# Nanobody designs against a Listeria helix-turn-helix protein

The target is a helix-turn-helix domain-containing protein from Listeria, possibly one domain of it: MTKRKIDIKLNELLYKKNMSLTKLSVLTGIEIARLSELANNKKKSIYLEHICKIAEVLEIEDIQDFFQLERDEQLNYKEKKKQNYDDK

The starting binder is a 115-residue nanobody (VHH): EVQLVESGGGLVQTGDSLRLSCAASGSITNIRVMAWFRQAPGKQRELVARVTKSGSTTYADFAKVRFTISRDTAKQTVYLQMSSLRPEDTAVYYCAVVDGEDLYWGQGTQVTVSS

Backbone model:
């Protein structure tokens, strides 16, 4: 079973839109600390309302601009190593 | 350019009220949002409240019950009515405005709440 993780692309969006976290906070009404946590992938949960507000301000139409589903290379490596050991 | 002038800060006691004012002037084109931020010593600047051009308001959790943001469009002025003040509200309060695509800041006004 290949493990997955979600990377949040908010910093990339801010760079592309030439938008600061502070300006986004003013425009969306979301606290800077919450935006910073989101941008730095510090939390495992998010409010969908925040994503909607950010999308409105940044004029984003596609959810994949916010998120990237990826394989977790470190976790998958650990599981492959465990599996190979058990088979030997 | 847009200039922001805050006023109304000061030294007060726990339980007191204060009303902060911020007047925008200069080459104003389209004020989209007016907001209040605060920064306590050693802490990051945080949103207190903001009000949009249409009058929609948003508050930080700590401010929802005790603070009220309002604006006077004719005067291009935003207010923050603060009630039931506590020592934890001690900070420099900054006015912020988005005019068009540009973000402007005031110089800040000190609010100090003693126990």
């Amino acid at each position: 079973m290949t493990k997955r993780k979600i990377d949040i692309k908010l910093n990339e969006l801010l760079y592309k839109k030439n938008m600061s976290l502070t300006k986004l906070s003013v425009l969306t009404g979301i606290e800077i600390a919450r935006l910073s946590e989101l941008a730095n992938n510090k939390k495992k949960s998010i409010y969908l309302e925040h994503i909607c507000k950010i999308a409105e301000v940044l004029e984003i139409e596609d959810i994949q601009d916010f998120f990237q589903l990826e394989r977790d290379e470190q976790l998958n490596y650990k599981e492959k190593k465990k599996q190979n050991y058990d088979d030997k | 350019e847009v200039q922001l002038v805050e006023s109304g800060g000061g030294l007060v006691q726990t339980g007191d009220s204060l009303r902060l004012s911020c007047a925008a002037s200069g080459s104003i084109t389209n004020i989209r949002v007016m907001a209040w931020f605060r920064q306590a010593p050693g802490k990051q600047r945080e949103l207190v409240a903001r009000v949009t051009k249409s009058g929609s308001t948003t508050y930080a959790d700590f401010a929802k019950v005790r603070f009220t943001i309002s604006r006077d469009t004719a005067k291009q002025t935003v207010y923050l009515q603060m009630s039931s003040l506590r020592p934890e509200d001690t900070a420099v309060y900054y006015c912020a405005v988005v005019d068009g695509e540009d973000l402007y800041w005031g110089q800040g006004t000190q609010v100090t709440v003693s126990s």

The site runs along the target's helical residues T22, K23 and S25 to T28, through a loop at G29 to E31, and on to I32. Target K53 and V57 lie nearby. The nanobody meets this surface with its three CDR loops and framework residues F37, L47 and W105. Numbering is sequential along each chain and follows no antibody scheme.

All structures here are computed, as is every verdict on whether an edit helps, harms or preserves binding. Each design is compared with the baseline, the best sequence up to that point.

## 1. A35P

Binder A35, in CDR1, only grazes target V26. With proline here, predicted affinity falls. No reliable bound model emerges, perhaps because proline removes a backbone NH and distorts the strand beneath the interface.

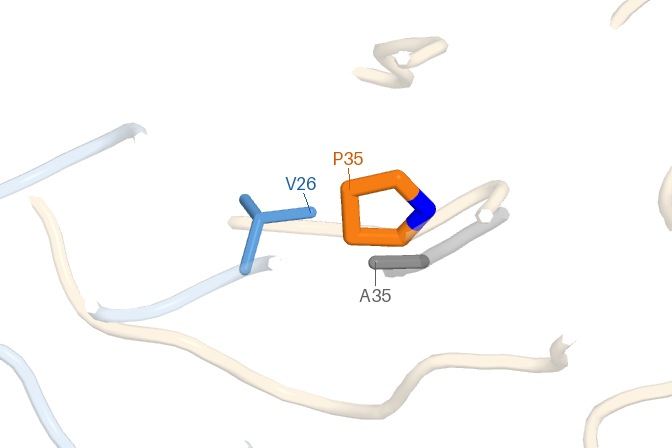
A35P beside target V26, with the old side chain in gray, the new one in orange and target residues in blue. The close-ups each come from a single predicted structure, whose polar contacts are dashed; the description keeps to bonds found in a majority of the models.

## 2. R50K

In CDR2, R50 hydrogen-bonds to the backbone of target L27 and T28 and rests against G29. Lysine is predicted to be strongly deleterious, and the complex cannot be modelled with confidence. The charge is conserved, so the likely loss is geometric: one amine may not reproduce the bonds of arginine's broad guanidinium group.

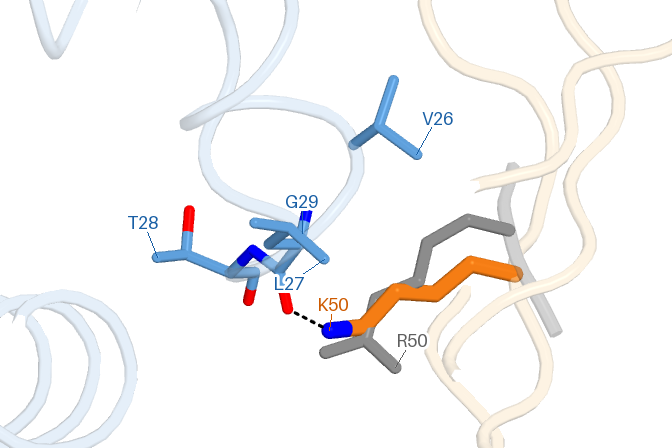
R50K with target V26, L27, T28 and G29.

## 3. E101R

E101, in CDR3, makes a salt bridge and a backbone hydrogen bond with target K23. Reversing its charge lowers predicted affinity. The binding geometry becomes uncertain, plausibly because arginine and the target's lysine repel each other.

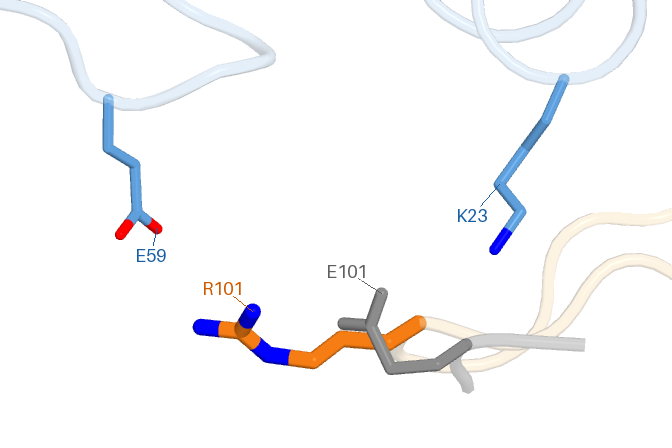
E101R with target K23 and E59.

## 4. V98S

CDR3 residue V98 lies against target V26 and L27. Predicted affinity falls sharply with serine, and no dependable complex forms in the model. A small polar side chain probably leaves these two hydrophobic residues poorly covered.

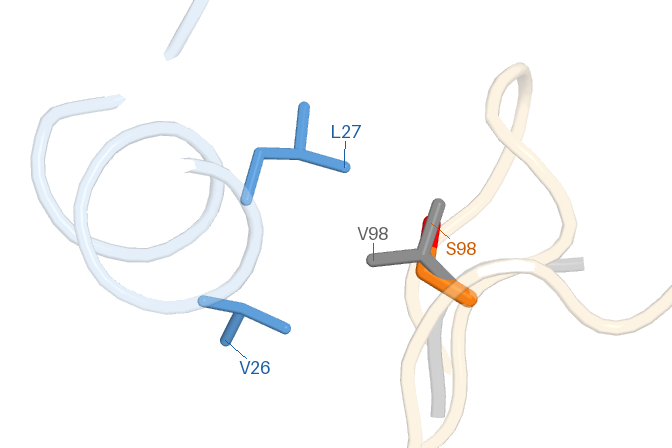
V98S laid onto the baseline's pose, with target V26 and L27.

## 5. R50I

Isoleucine replaces the arginine that bonds to the backbone of target L27 and T28. The edit is predicted to be highly deleterious and leaves the binder without a credible placement. Isoleucine's side chain cannot hydrogen-bond, which suggests that this stretch of target backbone needs a polar partner.

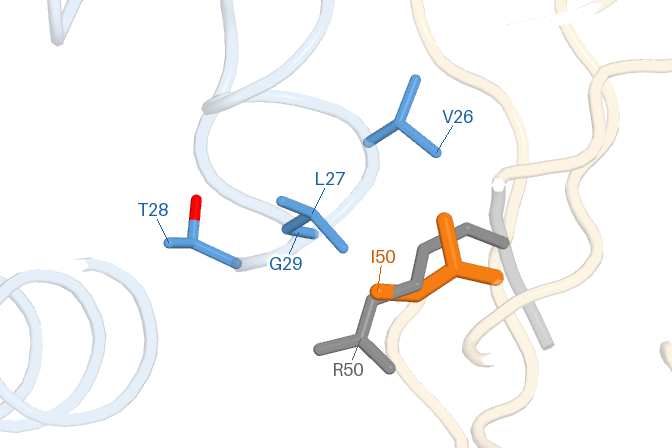
R50I with target V26 through G29.

## 6. R50N

The same arginine, reaching target L27, T28 and G29, becomes asparagine. Predicted affinity rises, and this design becomes the baseline. N50 keeps the G29 contact and hydrogen-bonds to the backbone of V26 instead. A short, neutral amide may suit the exposed carbonyls at a helix end without the cost of immobilizing a long, charged side chain.

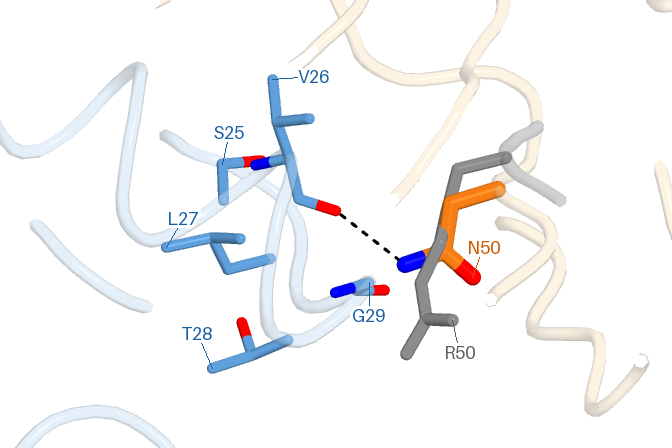
R50N with target S25 through G29.

## 7. L103F

In the current baseline, CDR3 residue L103 touches target K23 and V26. Phenylalanine brings a large drop in predicted affinity, with no trustworthy structure to inspect. Both side chains are hydrophobic, so the rigid ring may simply fit less well against the helix.

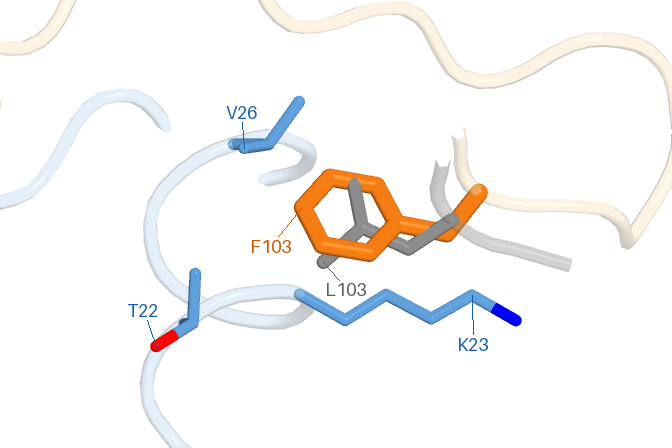
L103F with target T22, K23 and V26.

## 8. V33A

V33, in CDR1, contacts target V26 and L27. Trimming it to alanine is predicted to be beneficial, and the edit joins R50N in the baseline. A33 still touches both residues, while binder A35 now makes a fuller contact with V26. The smaller side chain seems to let the helix settle closer.

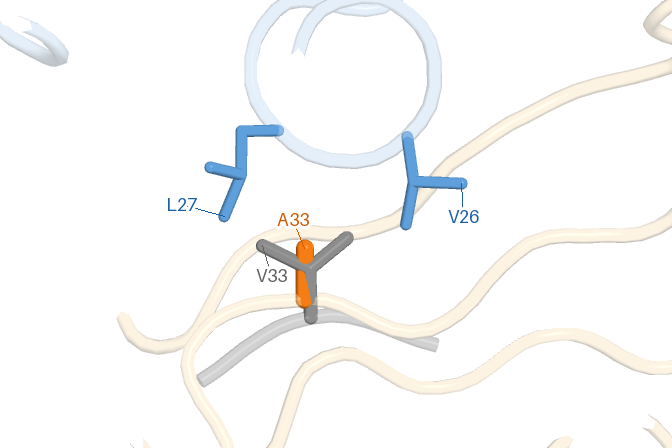
V33A with target V26 and L27.

## 9. E101S

In this baseline, E101 has its backbone hydrogen bond to target K23 but no salt bridge. Serine is predicted to be neutral and is not carried forward. The hydrogen bond persists, which suggests that the acidic side chain now contributes little.

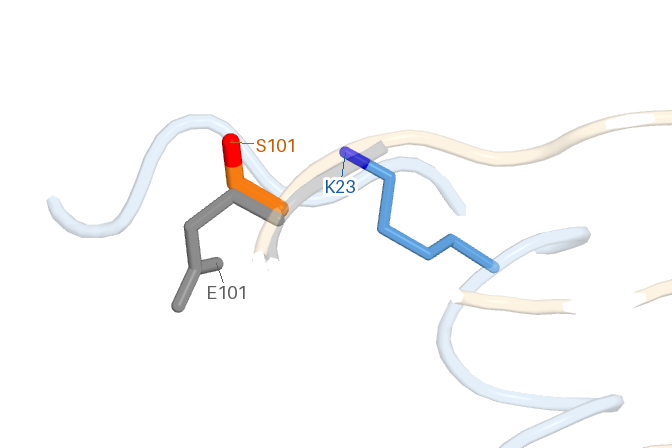
E101S with target K23.

## 10. N50D

N50 bonds to the backbone of target V26 and touches G29. With aspartate, predicted affinity falls steeply, and the model finds no convincing way to dock. The shape is nearly unchanged, but a hydrogen-bond donor gives way to a negative charge, probably a poor match for backbone carbonyls.

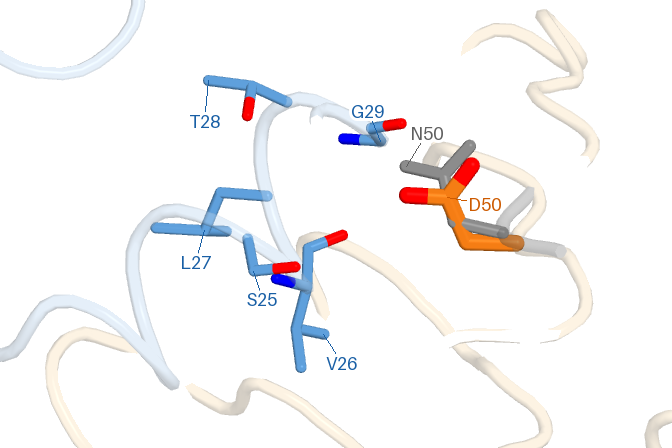
N50D laid onto the baseline's pose, with target S25 through G29.

## 11. T52I

T52, in CDR2, makes only glancing contact with target L27. Isoleucine leaves predicted affinity about the same, so threonine stays. I52 also just brushes L27, and seems too peripheral for its extra hydrophobic surface to matter.

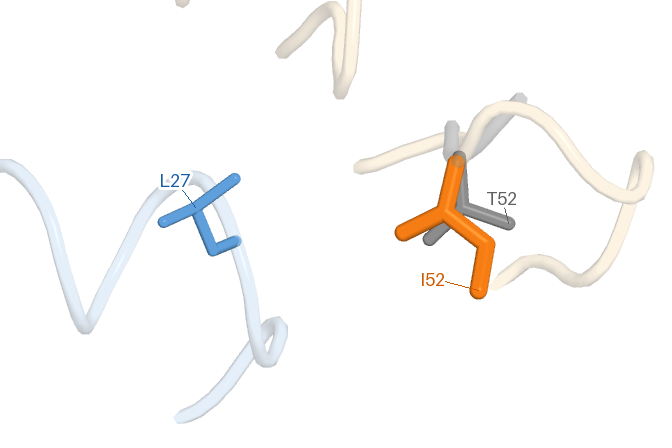
T52I with target L27.

## 12. A33W

Tryptophan replaces A33, which sits against target V26 and L27. This is predicted to be severely deleterious, and the bound arrangement is no longer well defined. Since even valine fares worse than alanine, the space is probably far too tight for an indole ring.

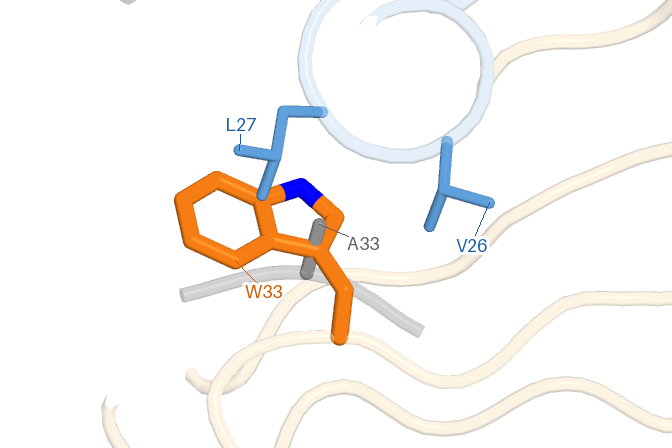
A33W with target V26 and L27.

## 13. A96F

A96, at the base of CDR3, is only just in reach of target V26. Predicted affinity falls a long way with phenylalanine. No reliable complex is available to show why, but the ring may crowd V26 or neighboring binder side chains.

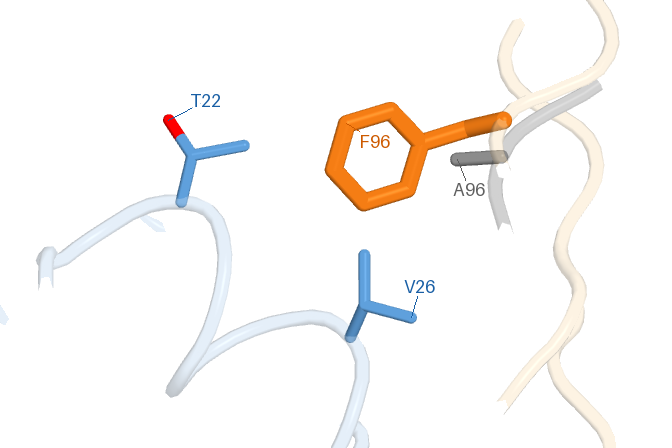
A96F with target T22 and V26.

## 14. E101Q

Glutamine removes the charge from E101, whose contact is the backbone hydrogen bond to target K23. Predicted affinity holds steady, and the baseline is retained. Q101 keeps that bond just as serine does, so a negative charge appears dispensable here.

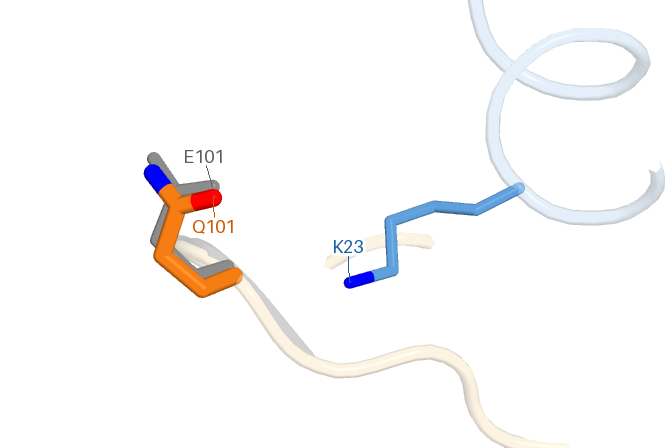
E101Q with target K23.

## 15. N50T

Threonine replaces the asparagine that meets the target's V26 backbone and G29. The edit is predicted to be deleterious. T50 still bonds to the V26 backbone, but the G29 contact disappears, as does a hydrogen bond between binder T58 and target K53. The shorter, branched side chain may shift how CDR2 sits against the target.

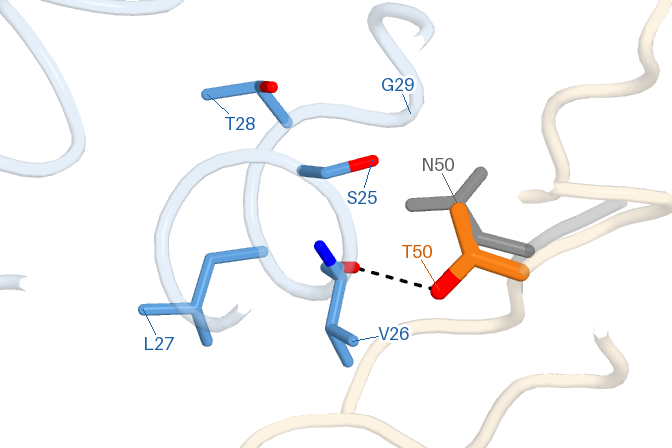
N50T with target S25 through G29.

## 16. V98W

V98 now contacts target K23, V26 and L27. Tryptophan greatly reduces predicted affinity and yields no dependable bound model. Taken with the serine result, this suggests that the position needs both hydrophobicity and modest size.

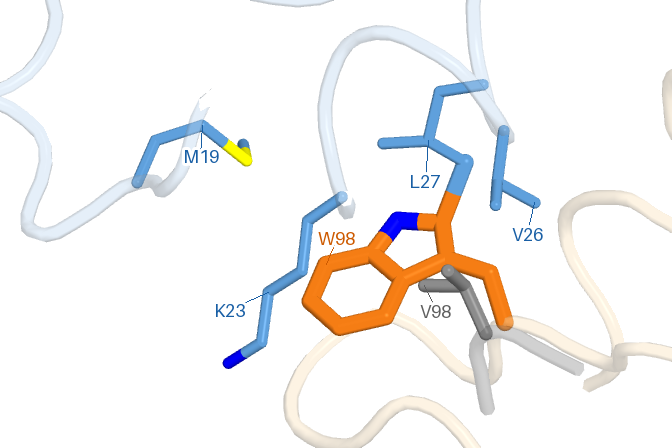
V98W with target M19, K23, V26 and L27.

## What the target wants from a binder

The best design is V33A/R50N: EVQLVESGGGLVQTGDSLRLSCAASGSITNIRAMAWFRQAPGKQRELVANVTKSGSTTYADFAKVRFTISRDTAKQTVYLQMSSLRPEDTAVYYCAVVDGEDLYWGQGTQVTVSS

It is predicted to bind far better than the starting nanobody, although its modelled interface is only moderately confident.

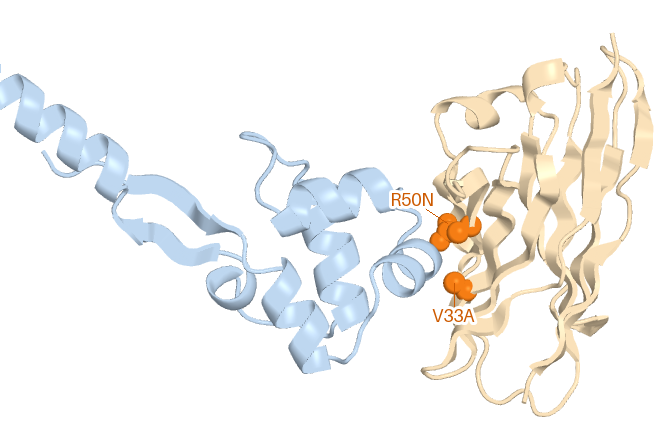
The final complex, with the target in pale blue, the binder in pale orange and the side chains changed by V33A/R50N as orange spheres.

The predictions favor a close, compact hydrophobic surface around target V26 and L27. Binder A33, A35, F37 and V98 surround V26, while R32, A33 and V98 meet L27. Alanine is preferred at binder position 33 and valine at 98. Aromatic replacements at 33, 96, 98 and 103 are all strongly disfavored. Serine at 98 and proline at 35 are also best avoided.

Where the target helix ends, the models favor a neutral hydrogen-bond donor at binder position 50 that can reach the V26 backbone while touching G29. Asparagine does best, arginine and threonine less well, and lysine, isoleucine and aspartate poorly. Binder L47 and T58 also cover G29, and T58 bonds to target K53. At the other end of the site, binder L103 and W105 cover target T22, though edits to L47, T58 and W105 are untested.

The edges appear more tolerant. Binder position 52 accepts threonine or isoleucine, and position 101 keeps its backbone bond to target K23 as glutamate, serine or glutamine. Arginine at 101, tested only in the starting design, is predicted to weaken binding.